Substitutions in a helical minibinder against a Thermococci methyltransferase domain protein

A proline in one of the target's helices offered a small nonpolar landmark among charged neighbors. That target was a methyltransferase domain-containing protein from Thermococci, and its designed partner was a 79-residue minibinder. Every structure here was modelled, and whether binding rose or fell was a computed prediction that no measurement checked.

Target sequence: MGFKEYYRVFPTYTDINSQEYRSRIETLEPLLMKYMKKRGKVLDLACGVGGFSFLLEDYGFEVVGVDISEDMIRKAREYAKSRESNVEFIVGDARKLSFEDKTFDYVIFIDSIVHFEPLELNQVFKEVRRVLKPSGKFIMYFTDLRELLPRLKESLVVGQKYWISKVIPDQEERTVVIEFKSEQDSFRVRFNVWGKTGVELLAKLYFTKEAEEKVGNYSYLTVYNPK

Starting binder sequence: LFTPEEEKEALRKVFRKYISILQDELEETKKQVKEAEKLHKANPGNEDIRELLKDLQDHKIDTIYDKPYFKKQLKKVSQ

Structure prediction before any mutation:
Amino acid sequence: MGFKEYYRVFPTYTDINSQEYRSRIETLEPLLMKYMKKRGKVLDLACGVGGFSFLLEDYGFEVVGVDISEDMIRKAREYAKSRESNVEFIVGDARKLSFEDKTFDYVIFIDSIVHFEPLELNQVFKEVRRVLKPSGKFIMYFTDLRELLPRLKESLVVGQKYWISKVIPDQEERTVVIEFKSEQDSFRVRFNVWGKTGVELLAKLYFTKEAEEKVGNYSYLTVYNPK
Amino acid sequence: LFTPEEEKEALRKVFRKYISILQDELEETKKQVKEAEKLHKANPGNEDIRELLKDLQDHKIDTIYDKPYFKKQLKKVSQ
Repeated sequence: MGFKEYYRVFPTYTDINSQEYRSRIETLEPLLMKYMKKRGKVLDLACGVGGFSFLLEDYGFEVVGVDISEDMIRKAREYAKSRESNVEFIVGDARKLSFEDKTFDYVIFIDSIVHFEPLELNQVFKEVRRVLKPSGKFIMYFTDLRELLPRLKESLVVGQKYWISKVIPDQEERTVVIEFKSEQDSFRVRFNVWGKTGVELLAKLYFTKEAEEKVGNYSYLTVYNPK
Repeated sequence: LFTPEEEKEALRKVFRKYISILQDELEETKKQVKEAEKLHKANPGNEDIRELLKDLQDHKIDTIYDKPYFKKQLKKVSQ
């Protein structure tokens, strides 16, 4: 059991109307607008249910959202319909995108590196570099899970009815399994563990860093230009 | 753009560099653990110092495993 159950039970990622989701938007909106001053075409990579896509559309960007989850894209399209949105949502793999070279002025990639092993993330960055215009920007938001893990305490309540019952590192595979428990059920999710230095060394193959913003104690919004 | 072979070599260089950084980090963390142990011994009731020591010890353990992990990633690049 993995990310499917995680996204089903936690509105932070699946319910645009939840306080948790709105809090993510409110935190990142001023940072995104600081670095996305010129309007243009945006790829919302691993867009989930599309909250950031709709935000950017409201600011006048032309947005395409991509996510590998058919369930997420179905929900994003339902939201788009109810909002009379023009955002195009596509089921796709970040490691092999169906867009032509130099299509986008911006690519945003939010909260998604935990899905990828190093060689997979390399393929993602390579594809981002390919579809990004030479004058474009890649904006990534991620958490340094290597620094955060010691702070993830068992019994920590997450969402409305779940708590963390186990944190099981697998240092040999550079993953962590987190068990979430409620009164009725439990499930486990395996996260790839990334430290900031490792992410940035890999990104350096394809990008130069324009800016970095620390968000809270463990998260970063980084802005890159293609090499 | 990279040719396939240029991409592999560039990625190998990244992993080798990260392995080197992780080795240096391990040596620095060992020094920090020793200093935190001294502080903890001198201040056994201080919760902030206890937490610092625990964090440094956990970081040390993670760094030990990171190097073998990225050596394995290097091998995968060549395949």

The proline was Pro118, and like every residue here numbered above 100, it belonged to the target. Around it gathered the binder's Phe15, Tyr69, Phe70 and Gln73. The binder's first helix also lay along the target's Thr197, Leu201 and Leu205, while acidic side chains from both binder helices met Arg146 or Arg174. Each mutant was compared with the template, meaning the best design so far.

Mutant 1. Y69K and K72H altered the binder's second helix, where Tyr69 rested against the target's Pro118, Glu173 and Arg174, and Lys72 formed a salt bridge with Glu173. The pair was predicted to destabilize the complex severely and was dropped. No reliable binding pose emerged. Losing an aromatic ring and an ion pair together may have been too much, but their shares could not be separated.

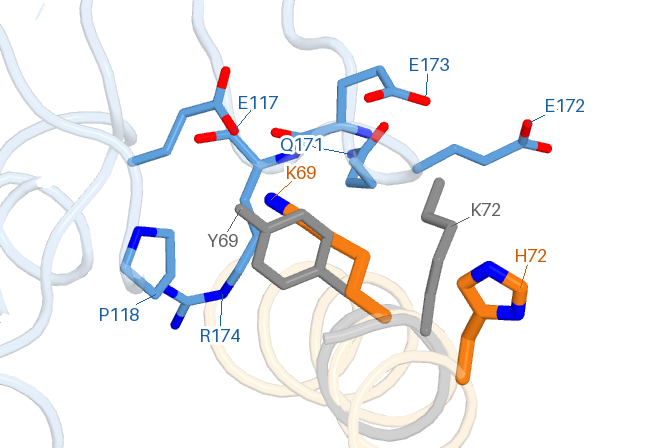
Y69K and K72H laid onto the earlier design's pose near Pro118, Glu173 and Arg174, with old side chains gray, new ones orange and target residues blue. The close-ups each come from a single predicted structure, whose polar contacts are dashed; the description keeps to bonds found in a majority of the models.

Mutant 2. L1M changed the binder's first residue, which had no lasting target contact, and F70Y added a hydroxyl to a ring touching Pro118 and Arg174. This mutant was predicted to bind more tightly and became the template. Met1 made no consistent contact, and Tyr70 kept Pro118 but not Arg174. The binder's Asp62 gained salt bridges to Arg146 and Arg174, and Asp66 settled against Arg174. Better charge pairing may explain the gain, although neither substitution was tested alone.

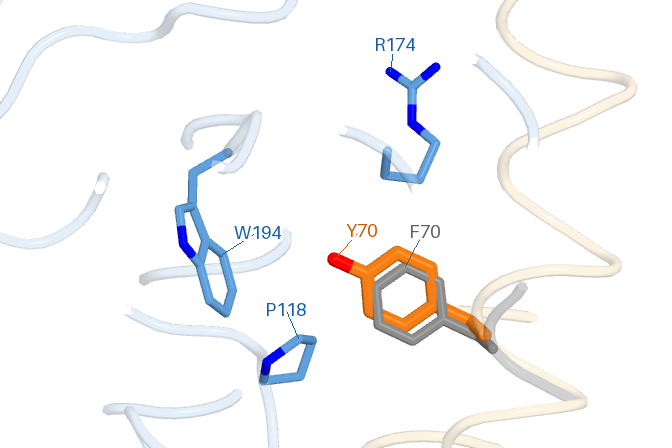
F70Y with the target's Pro118, Arg174 and Trp194.

Mutant 3. Q73N shortened a second-helix side chain that lay against the target's Pro118. The substitution was computed to be unfavorable and was not kept. Asn73 still reached the proline, but the binder's Asp62 exchanged its Arg146 salt bridge for a hydrogen bond to Gln171. The shorter amide may have shifted how the helix sat.

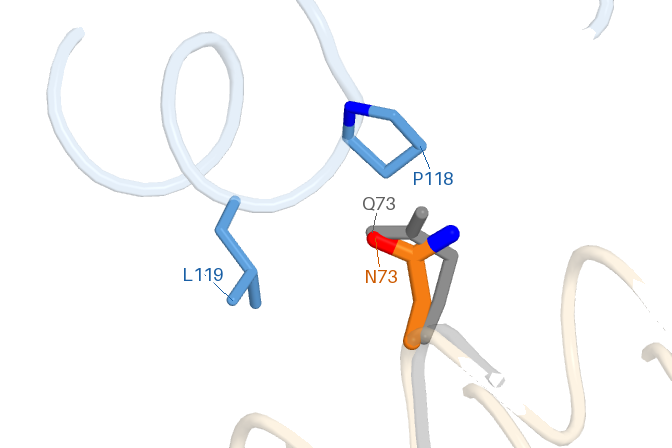
Q73N beside the target's Pro118 and Leu119.

Mutant 4. D66N neutralized the binder aspartate that bridged Arg146 and Arg174, and Q73N again shortened the glutamine on Pro118. The mutant was far inferior by the score and was discarded. It could not be placed on the target with confidence. Since Q73N alone had cost less, the additional damage probably came from removing a negative charge between the arginines.

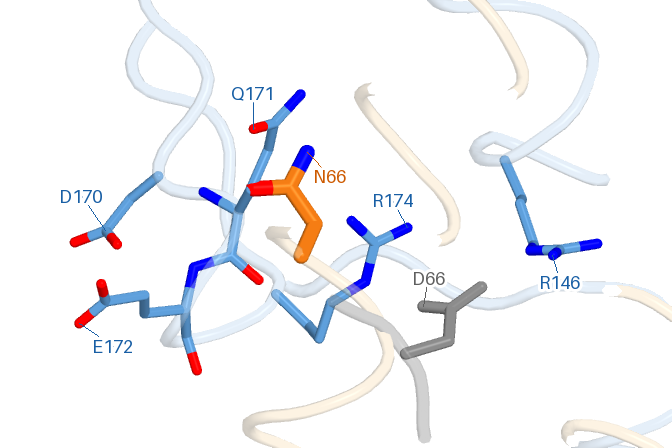
D66N laid onto the earlier design's pose, with the target's Arg146, Gln171 and Arg174.

Mutant 5. P68A replaced a proline in the binder's second helix that had no regular contact with the target. The substitution was predicted to stabilize the complex greatly, and the template now carried L1M, F70Y and P68A. Ala68 also stayed clear of the target, so contacts did not explain the gain. Proline lacks a backbone amide hydrogen and disrupts helices, whereas alanine favors them, so the change plausibly steadied the segment presenting Asp66, Tyr69 and Tyr70.

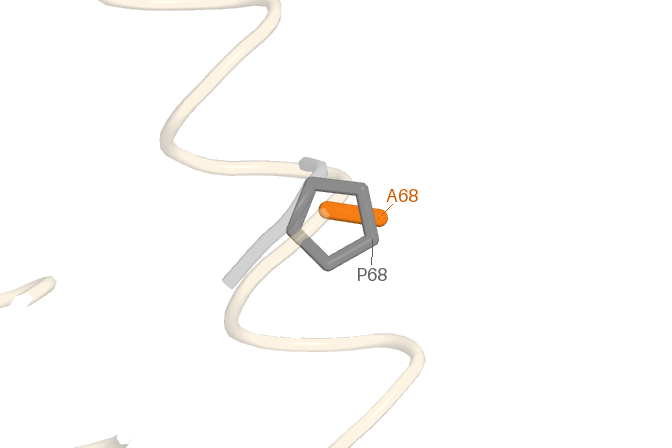
P68A, with no target residue near enough to be drawn.

Mutant 6. F2Y added a hydroxyl to the phenylalanine in the binder's opening loop, which leaned on the target's Tyr206. It was predicted to be harmless but no improvement, and the template stood. Tyr2 held no persistent contact, suggesting that this peripheral ring pairing contributed little.

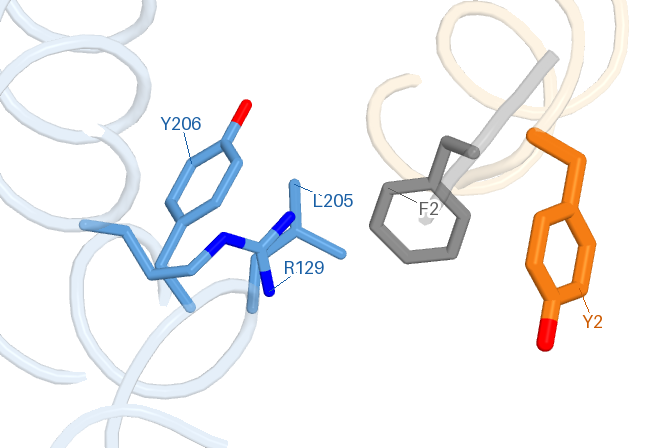
F2Y near the target's Leu205 and Tyr206.

Mutant 7. L11M and E25R both fell in the binder's first helix, where Leu11 touched Leu119 and Asn122, and Glu25 paired with Arg146. The mutant was predicted to bind more weakly and was set aside. Met11 kept Asn122 and traded Leu119 for Leu202 and Leu205. Arg25 lay against Thr197 and hydrogen-bonded to it, but brought positive charge close to Arg146. Repulsion in place of a salt bridge was a likely cost, though the methionine could have contributed.

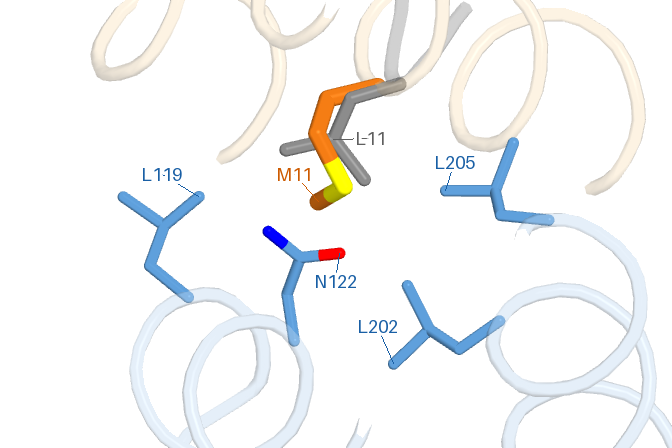
L11M among the target's Leu119, Asn122, Leu202 and Leu205.

Mutant 8. K17W and K76H replaced binder lysines that rested on target leucines, Lys17 on Leu201 and Lys76 on Leu119. Together they were computed to be strongly unfavorable, and neither was retained. Trp17 touched Leu201 and also Lys204, while His76 only grazed Leu119. Flexible lysines may have fitted these spots better than rigid rings, but the contacts hardly accounted for so large a loss, and neither change could be singled out.

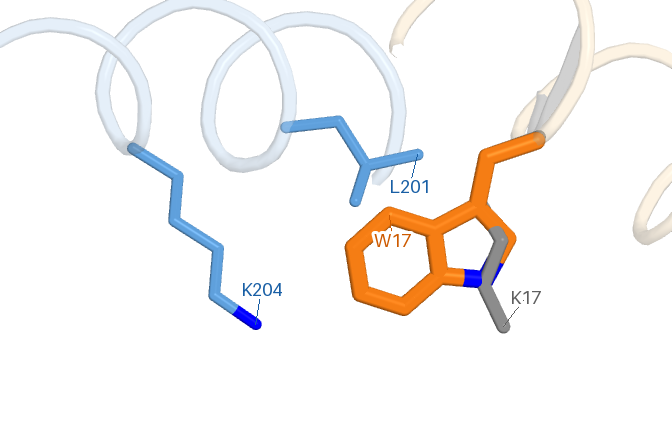
K17W with the target's Leu201 and Lys204.

Mutant 9. L22E put an acid in place of a first-helix leucine that only brushed the target's Arg146. It was predicted to be very harmful and was rejected. Glu22 did form a salt bridge with Arg146, but the binder's Glu25 lost its own, and Asp62 let go of both arginines and hydrogen-bonded to Gln171. The new acid apparently competed with established partners, and the leucine may also have supported the binder's fold.

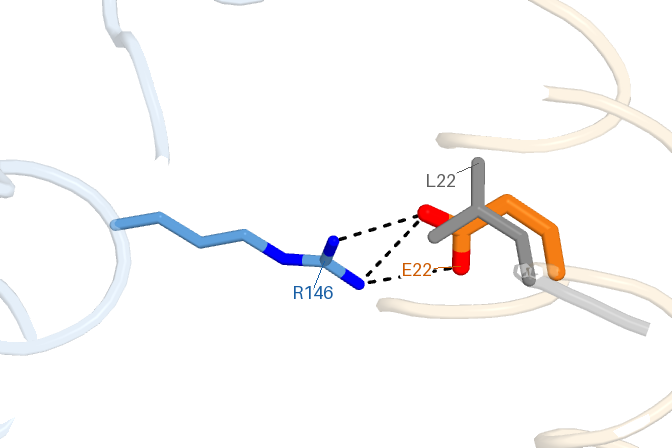
L22E next to the target's Arg146.

Mutant 10. Y69E exchanged the binder ring lying on Pro118, Glu173 and Arg174 for a carboxylate. The complex was predicted to be greatly destabilized, so the template kept its tyrosine. Glu69 retained only the packing against Arg174 and sat near the like charge of the target's Glu117. New hydrogen bonds from the binder's Tyr65 and Gln73 did not compensate. Lost coverage of the proline and charge repulsion probably both mattered.

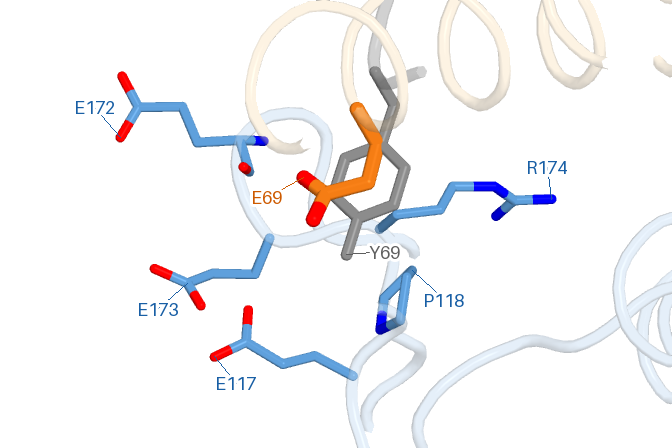
Y69E among the target's Glu117, Pro118, Glu173 and Arg174.

Mutant 11. H59E changed a second-helix histidine at the fringe of the target's Arg146 and Glu147. By the score it was about level with the template, which remained in place. Glu59 found no lasting partner, and the binder's Asp62 added a hydrogen bond to Gln171. The position seemed too peripheral for its charge to count.

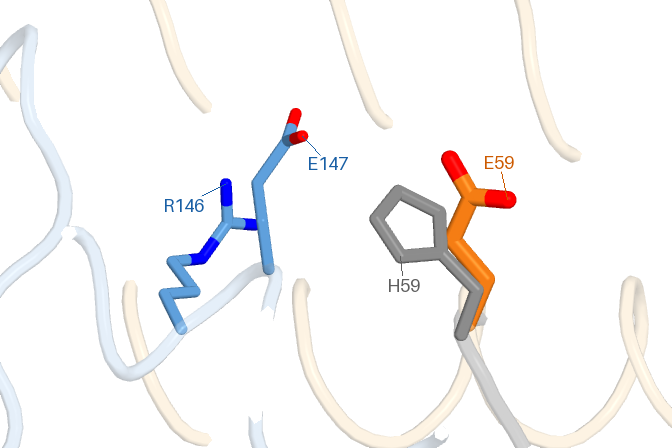
H59E near the target's Arg146 and Glu147.

Mutant 12. E25P put proline into the binder's first helix, replacing the glutamate paired with Arg146. This was predicted to be harmful and was not carried forward. Pro25 had no sustained target contact, though the binder's Ala10 now met Leu205. Both replacements of Glu25 had removed its salt bridge and accompanied a loss, which suggested that the pair was useful, but proline could also have strained the helix.

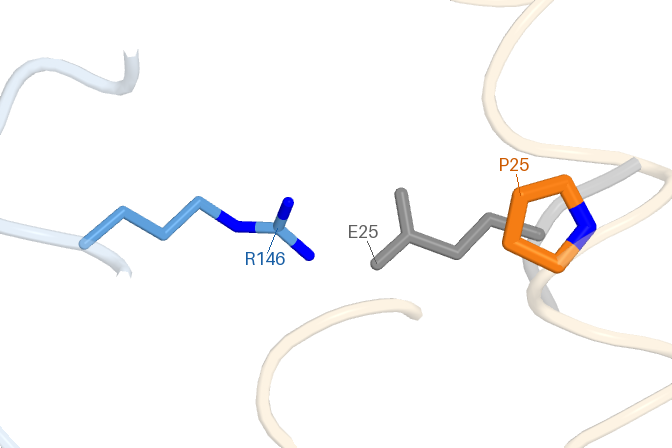
E25P with the target's Arg146.

Mutant 13. Y69A cut the binder's tyrosine on Pro118, Glu173 and Arg174 back to a methyl group. Binding was predicted to be much weaker, and the substitution was dropped. Ala69 still touched Glu173 and Arg174 but no longer Pro118. Among other rearrangements, the binder's Ile21 left Thr197 and Asp62 left Arg146. Because a neutral replacement also fared badly, the missing ring, rather than charge alone, was the likely common cause at this position.

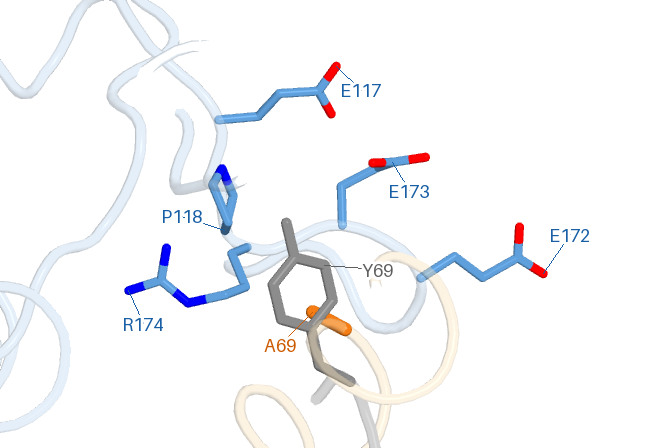
Y69A with the target's Pro118, Glu173 and Arg174.

Mutant 14. I21P replaced the first-helix isoleucine that rested on the target's Thr197. The result was far inferior by the score, and the template was unchanged. Modelling gave no trustworthy complex. Proline probably distorted the helix as well as removing a nonpolar contact, so the isoleucine's own worth remained uncertain.

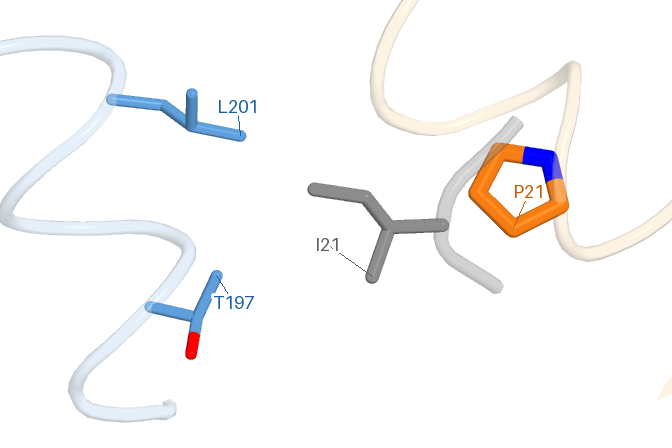
I21P near the target's Thr197 and Leu201.

Mutant 15. F2L swapped the binder's loop phenylalanine, which touched Tyr206, for an aliphatic side chain. The change was computed to be neutral and was not adopted. Like Tyr2 before it, Leu2 made no dependable contact, further evidence that this interaction was dispensable.

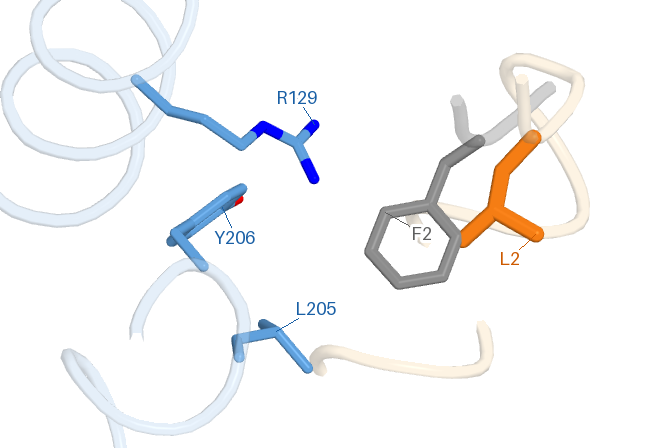
F2L near the target's Leu205 and Tyr206.

Mutant 16. Y18I and Y69E removed a tyrosine from each binder helix. Tyr18 had covered Thr197, Gly198 and Leu201, and Tyr69 had covered Pro118, Glu173 and Arg174. The combination was predicted to destabilize the complex heavily and was discarded. Ile18 reached only Leu201, Glu69 again approached Glu117, and the binder's Asp62 lost its bridge to Arg146. Y69E alone had already caused a large loss, so the effect of Y18I remained unknown.

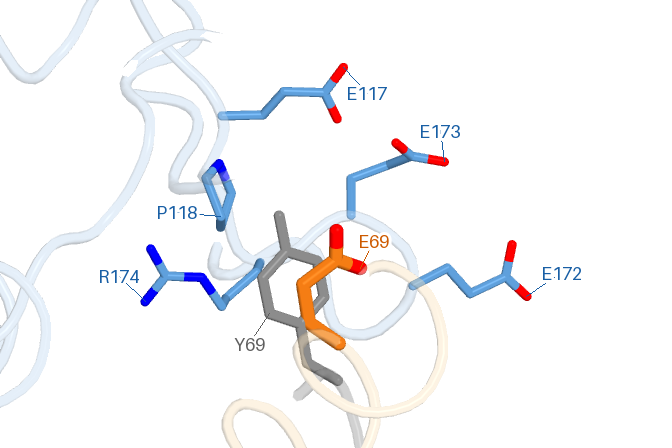
Y69E with the target's Glu117, Pro118, Glu173 and Arg174.

The best design overall was mutant 5, carrying L1M, F70Y and P68A. It was far superior to the start by the score, and its interface was predicted with confidence.

Final binder sequence: MFTPEEEKEALRKVFRKYISILQDELEETKKQVKEAEKLHKANPGNEDIRELLKDLQDHKIDTIYDKAYYKKQLKKVSQ

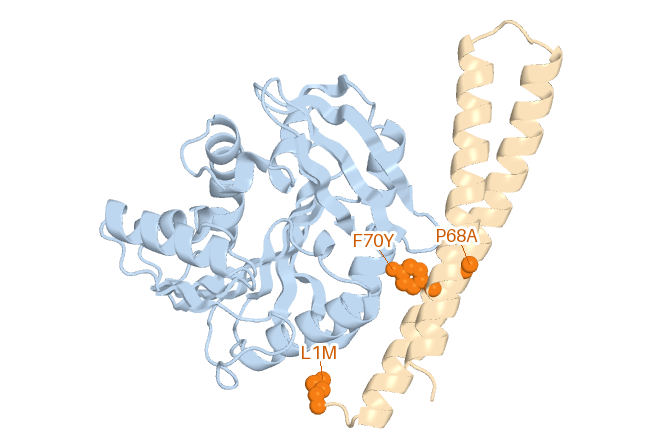
The whole final complex, with the target pale blue, the binder pale orange and side chains that differ from the start as orange spheres.

For this target, the predictions favored rings around Pro118, above all the binder's Tyr69, with Tyr70 beside it and glutamine rather than asparagine at 73. They favored acids at binder positions 25, 62 and 66, facing Arg146 and, for the latter two, Arg174. The binder's Leu11, Val14, Phe15, Tyr18 and Ile21 supplied nonpolar packing from Leu119 across to Thr197, Leu201 and Leu205, although their individual contributions were not established. Alanine at 68 was strongly preferred, apparently for the helix's sake, while positions 2 and 59 tolerated the changes tried. The predictions argued against proline at 21, 25 or 68, a small or charged residue at 69, the paired loss of lysines 17 and 76 to rings, and an extra acid at 22 that displaced existing salt bridges to the target's arginines.